# Editing a minibinder against an anti-sigma factor antagonist

The target was an anti-sigma factor antagonist from Streptomycetaceae.

Target sequence: MAPLAVEVRRTPSNAAVCTLSGDLDIETLEPAREALDHLLAQRPPALVVDLGRVDFCDSSGLNLLLQTRMAAAEADLPFHLAALSGPVRHLLELTGAKAVFTIHDTVDAALPADR

Starting binder: SNVDLEYVGNYVEIIAAAVPRIKTVEDIRLVFRMTLALLLYLAREMGERDYERRAREIRDKFNAARDDEKEGILDELLDVADELLPVVVRKVNQ

Structure prediction before any mutation:
Amino acid sequence: MAPLAVEVRRTPSNAAVCTLSGDLDIETLEPAREALDHLLAQRPPALVVDLGRVDFCDSSGLNLLLQTRMAAAEADLPFHLAALSGPVRHLLELTGAKAVFTIHDTVDAALPADR
Amino acid sequence: SNVDLEYVGNYVEIIAAAVPRIKTVEDIRLVFRMTLALLLYLAREMGERDYERRAREIRDKFNAARDDEKEGILDELLDVADELLPVVVRKVNQ
């Protein structure tokens, strides 16, 4: 089983960055769900998910991202995806879900302009 | 087991959105992997050993097949998933 690594950091501007590495799927997603739920509850000025090291993402991974987007929108919290890996980009394009997210080429591009 | 039907429904909708967009064998492989993962998860959580066995047999068939055969095998897996979903809904609602 390929584990999913979840790293969380706060930027100087207090934006939350959640970096996911490995497989984001029905077997591995729970640490990511827990981390994202906790970050949403903190109400940071922005939440950024770094997907550059995601090797595989299935429907449950996409569903987690969609659910997180909905929760962030309900809380009036900016929610961004950054640095899509090839597999994540493939899933978003095949499903048509790419259009519903705010996506940046890099984490830095997703961060608030005031730092 | 306490399967979340809303989550399963969202998973299924994602698969259903992808199917009409399939154009390449790479697309077929992605949809197959997603469908297989859901089917094995649900069969295992519901104690549906026959569905789990059928899914593994279709997986082995898919892995052994030529690329031009894989879409038909995906259809077989989708059919098994369509059979299992009502069983899951009934068991969760009991």

All structures and binding effects here were computed rather than measured, and they could be mistaken.

## D27→L

D27→L sharply lowered the binder's predicted affinity. D27, in the binder's second helix, had hydrogen-bonded to target H90 and rested against target L94. Leucine is similar in size but cannot form that bond, and the variant could not be placed reliably on the target. The starting design remained the running best.

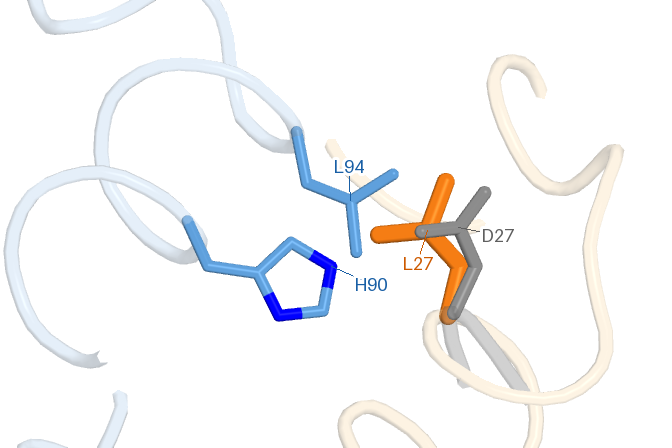
D27→L overlaid on the earlier pose near target H90 and L94, with the old side chain gray, the new one orange and target residues blue. These views use one predicted model apiece and draw its polar contacts as dashes; a bond that most other predictions lack is treated as absent in the text.

## N10→T

For N10→T, the predicted binding outlook was negative. N10, in the binder's first helix, had lain against target N63. Threonine is shorter and branches close to the backbone, so it may have reached less well or suited the helix less. No dependable pose emerged to settle this, and the edit was dropped.

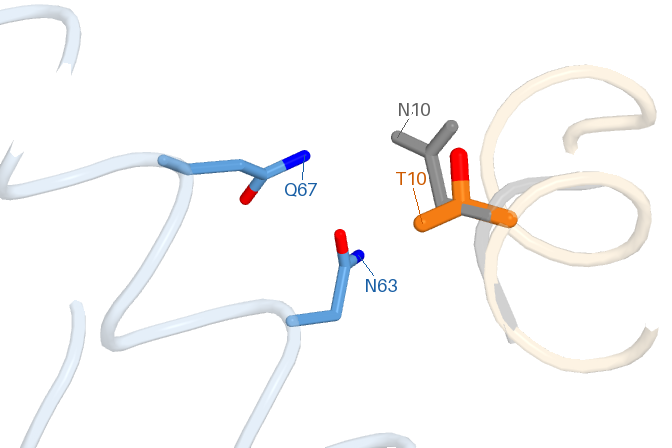
N10→T beside target N63 and Q67.

## Y7→P + A55→L

In the Y7→P + A55→L variant, predicted recognition of the target was better. Binder Y7, in the first helix, had touched target S60 and N63 and hydrogen-bonded to the S60 backbone; proline instead met target I26. Position 55, in the binder's third helix, made no lasting target contact as alanine or leucine.

The neighbouring contacts rearranged too. Binder E6 gained a hydrogen bond to target Q67 and binder A17 met target T95, while binder Y11 let go of target I26 and D58. The first helix may have settled differently, but neither edit could be credited alone. The pair became the running best.

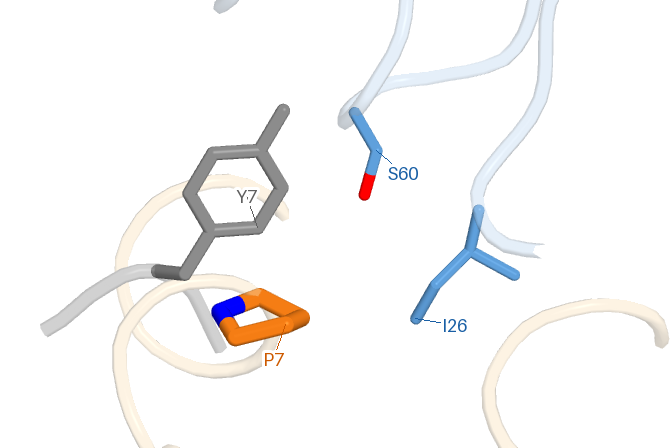
Y7→P with target I26 and S60, the old binder overlaid on the new pose.

## A18→E

A18→E was predicted to be strongly detrimental. This small residue in the binder's first helix had sat against target L94. Glutamate probably forced both bulk and charge against that hydrophobic side chain, though no trustworthy pose was available to show it. Alanine stayed.

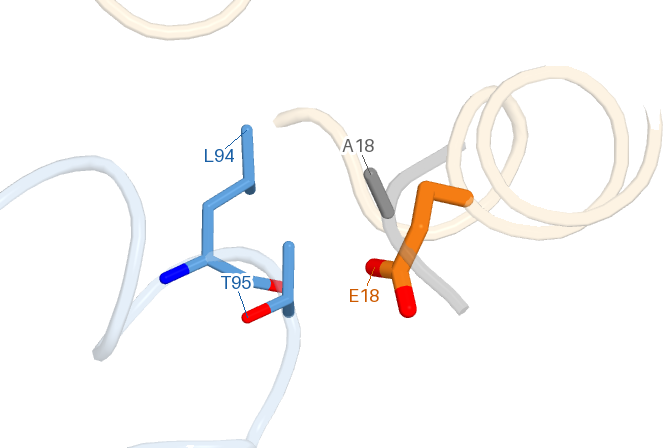
A18→E overlaid on the earlier pose near target L94 and T95.

## D27→A

D27→A cut predicted affinity steeply. Alanine removed the carboxylate that had bonded to target H90, and the complex could not be modelled with confidence. Because alanine is too small to cause crowding, the missing polar interaction looked like the common thread with the leucine variant. The running best kept D27.

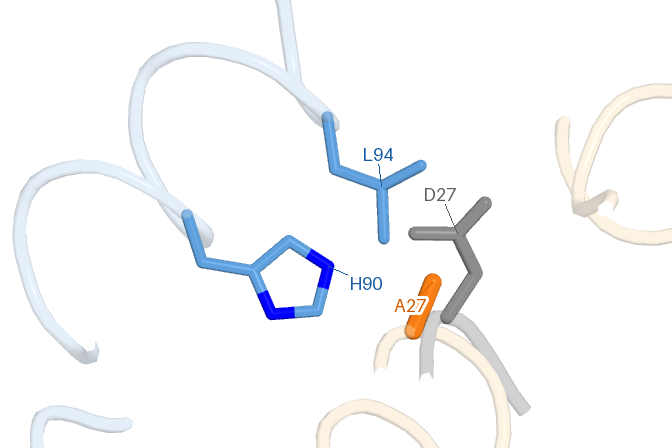
D27→A overlaid on the earlier pose near target H90 and L94.

## M34→F + L38→F

With M34→F + L38→F, the predicted outlook for binding was poorer. Both positions lie in the binder's second helix. M34 had contacted target D58 and L91, and phenylalanine kept these while adding S59. Binder L38 had only grazed target I26, and F38 just brushed I26 and S59.

Nearby, binder A37 gained contact with target F56, but binder L30 lost target L94 and binder R33 lost its salt bridge to target D23. The bulky rings may have shifted the helix at the expense of more useful interactions. Neither edit was kept.

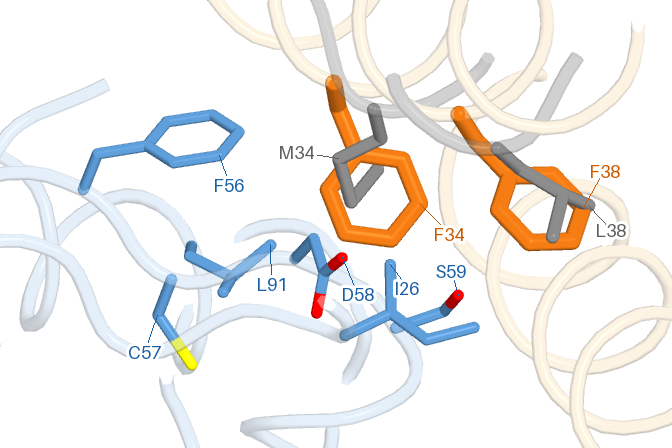
M34→F + L38→F with target I26, F56, C57, D58, S59 and L91.

## M34→F

In the variant with M34→F alone, predicted recognition was far poorer. No convincing pose replaced the one in which methionine lay against target D58 and L91. A flexible chain probably fitted this spot better than a rigid ring. The double edit had fared less badly, suggesting that L38→F partly compensated, although the contacts did not show how. M34 was retained.

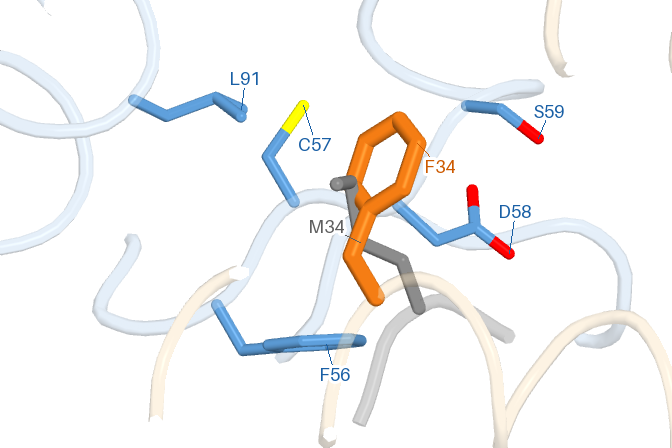
M34→F near target F56, C57, D58, S59 and L91.

## D27→I

The computed verdict on D27→I was heavily unfavourable. Isoleucine might have suited target L94 as a hydrophobic neighbour, but it offered target H90 no hydrogen bond, and the binder's placement became uncertain. The running best was unchanged.

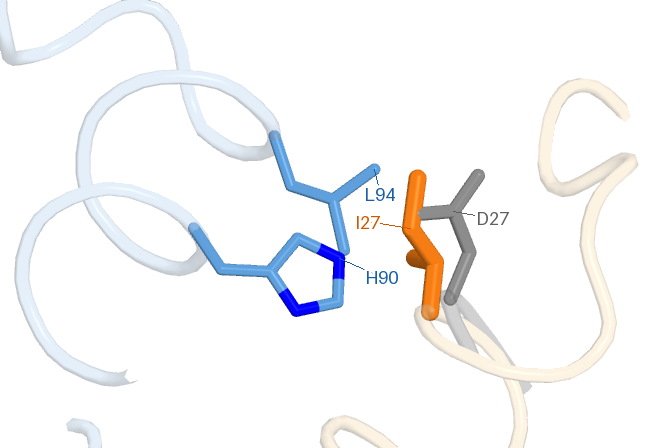
D27→I overlaid on the earlier pose near target H90 and L94.

## D27→Y

D27→Y greatly reduced predicted affinity and left no reliable pose. Tyrosine can hydrogen-bond, but its hydroxyl is uncharged and lies much farther from the backbone than aspartate's carboxylate. Target H90 therefore seemed to need a partner with the right reach, and perhaps a negative charge. Aspartate stayed.

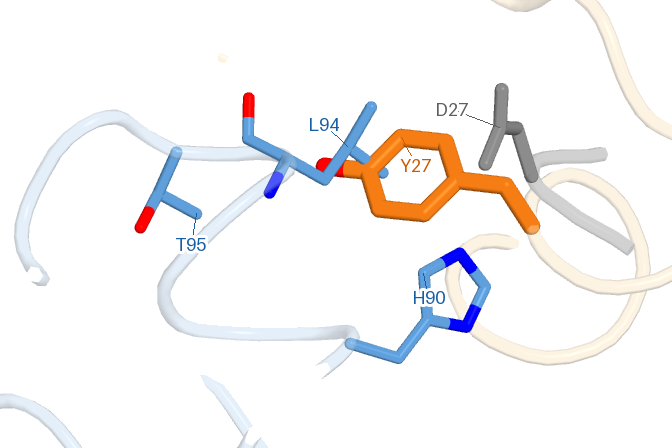
D27→Y overlaid on the earlier pose near target H90, L94 and T95.

## P20→E

For P20→E, the predicted binding outlook was strongly positive. Neither residue made a persistent target contact from this position in the binder's first helix. Farther back along that helix, binder Y11 gained contacts with target I26, S59 and S60. Meanwhile binder E6, P7 and A17 lost their respective contacts with target Q67, I26 and T95.

The effect was presumably indirect. Proline lacks the backbone NH needed for helical hydrogen bonding, so glutamate may have steadied the helix and seated Y11 better. This variant became the running best.

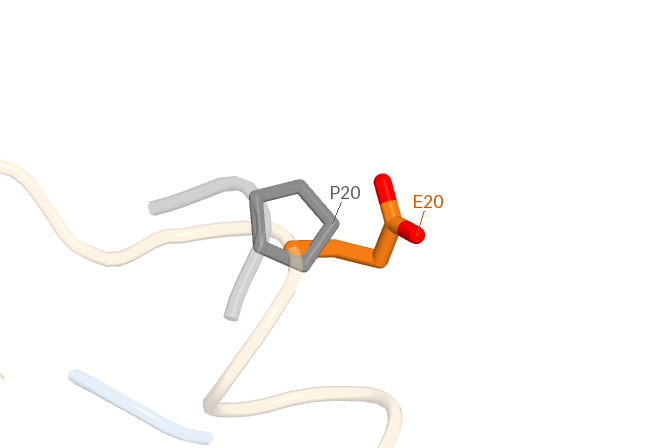
P20→E, with no target residue close enough to be drawn.

## Y11→H + A37→N

In the Y11→H + A37→N variant, predicted recognition was much weaker. Binder Y11 had spanned target I26, S59, S60 and N63. The smaller histidine kept the serines and hydrogen-bonded to S60, but no longer reached I26 or N63. In the binder's second helix, A37 had only skimmed target I26 and D58, whereas asparagine hydrogen-bonded to D58.

Binder Y41 also met target E27, while binder I15 lost target S59. The new hydrogen bonds apparently did not repay the lost packing, though this variant could not apportion the blame. Both edits were discarded.

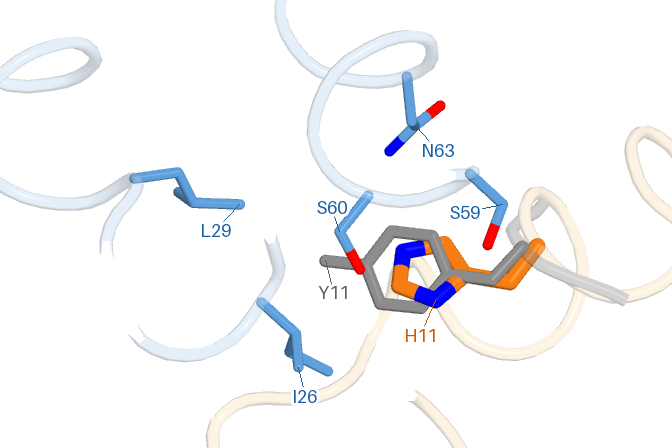
Y11→H with target I26, L29, S59, S60 and N63.

## R33→Y

R33→Y in the binder was predicted to be very damaging. This arginine in the second helix had formed a salt bridge with target D23 while lying against target F56. Tyrosine could in principle pack with F56, but it cannot supply the positive charge. That loss was a plausible cause, although the variant gave no credible pose to inspect. Arginine was kept.

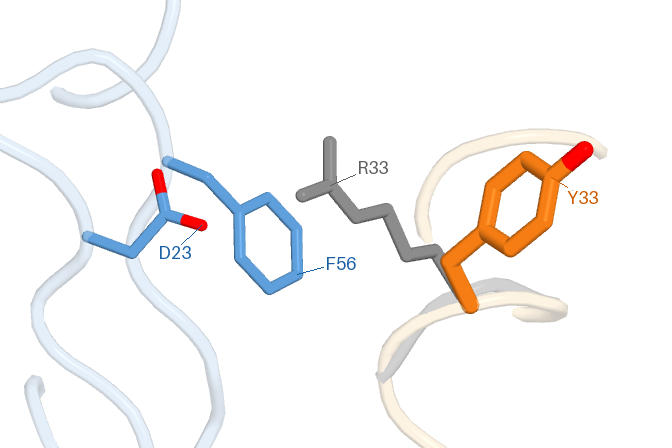
Binder R33→Y overlaid on the earlier pose near target D23 and F56.

## Y11→H

Y11→H on its own lowered predicted affinity by a large margin. Histidine again touched target S59 and S60, hydrogen-bonding to the S60 backbone, and again gave up target I26 and N63. Binder I15 lost target S59 as before. This edit was thus sufficient for a large drop without A37→N, probably because the smaller, more polar ring covered less of the surface. Y11 remained.

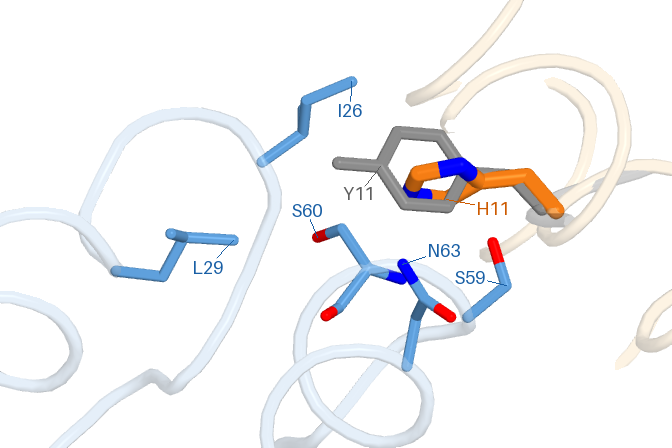
Y11→H near target I26, L29, S59, S60 and N63.

## L30→M + Y41→W

The predicted outlook for L30→M + Y41→W was roughly neutral. In the binder's second helix, methionine preserved L30's contacts with target H90, L91 and L94 and extended to P87. Tryptophan lay against target I26, as tyrosine had.

However, binder R21 lost a hydrogen bond to the backbone of target L94, and binder M34 lost target S59. These conservative swaps seemed tolerated as a pair, though opposing effects could have cancelled. The running best stayed as it was.

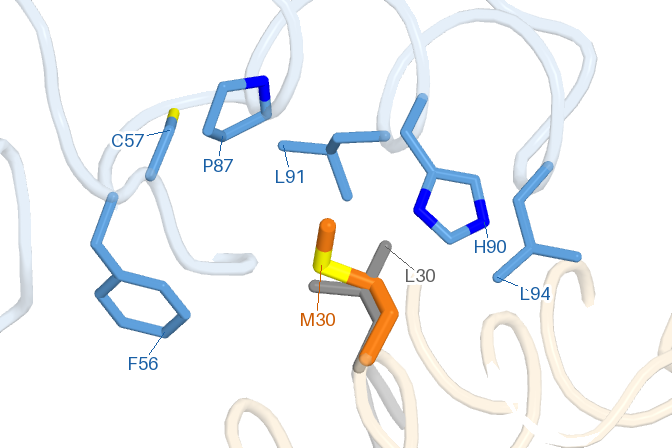
L30→M with target F56, C57, P87, H90, L91 and L94.

## P7→E

In the P7→E variant, predicted recognition improved. Binder P7 had no stable target contact in the running best, whereas glutamate formed a salt bridge with the target's R33. That charge pairing was a likely source of the gain, and removing a proline may also have helped the first helix. The variant became the running best, with L55 and E20 carried along.

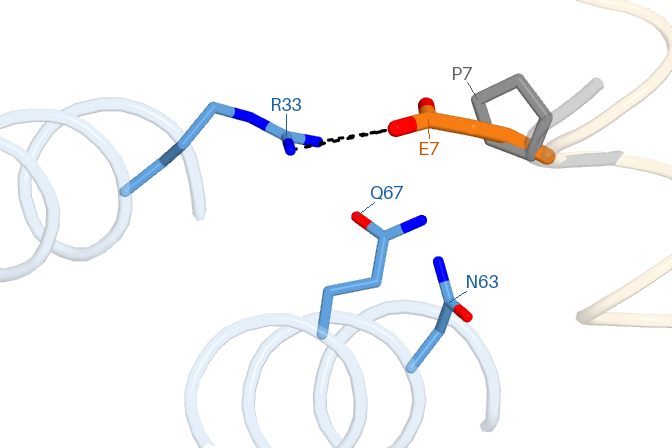
P7→E with target R33, N63 and Q67.

## D27→A in the updated binder

Made in this background, D27→A was again predicted to be severely detrimental. The carboxylate that bonded to target H90 was gone, and no well-defined pose was found. The gains along the first helix evidently could not make up for it, so D27 stayed.

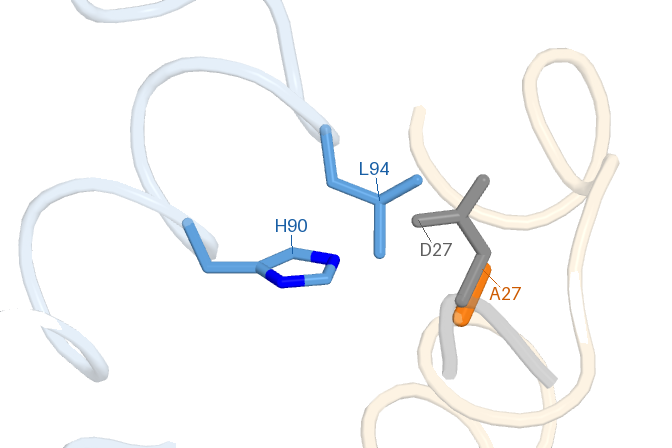
D27→A overlaid on the preceding design's pose near target H90 and L94.

## The resulting binder

The overall best carried Y7→E + P20→E + A55→L relative to the start. It was predicted to bind far better, with a confidently modelled interface.

Final binder: SNVDLEEVGNYVEIIAAAVERIKTVEDIRLVFRMTLALLLYLAREMGERDYERRLREIRDKFNAARDDEKEGILDELLDVADELLPVVVRKVNQ

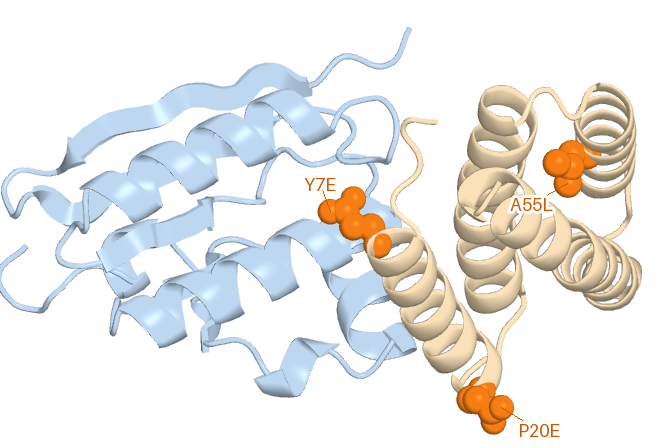
The final complex, with the target pale blue, the binder pale orange and side chains that differ from the start as orange spheres.

## What this target wants

The predictions favoured well-placed charges around a closely fitted core. On the binder's second helix, they favoured aspartate at 27 for target H90, arginine at 33 for target D23 and F56, and flexible methionine at 34 against target D58, S59 and L91. Hydrophobic residues at 30 and aromatic ones at 41 seemed more interchangeable.

On the binder's first helix, they favoured glutamate at 7 for target R33, asparagine at 10 for target N63, a large tyrosine ring at 11 reaching target I26, and small alanine at 18 against target L94. Glutamate was much preferred to proline at 20, away from the contact surface.

Binder I14 and I15 packed around target S59, binder R21 bonded to the backbone of target E93 and L94, and binder R44 paired with target E27, but these positions were never varied.

The predictions argued against removing the charges at binder positions 27 and 33, putting glutamate at 18 or phenylalanine at 34, and trading the broad packing of Y11 for a hydrogen bond.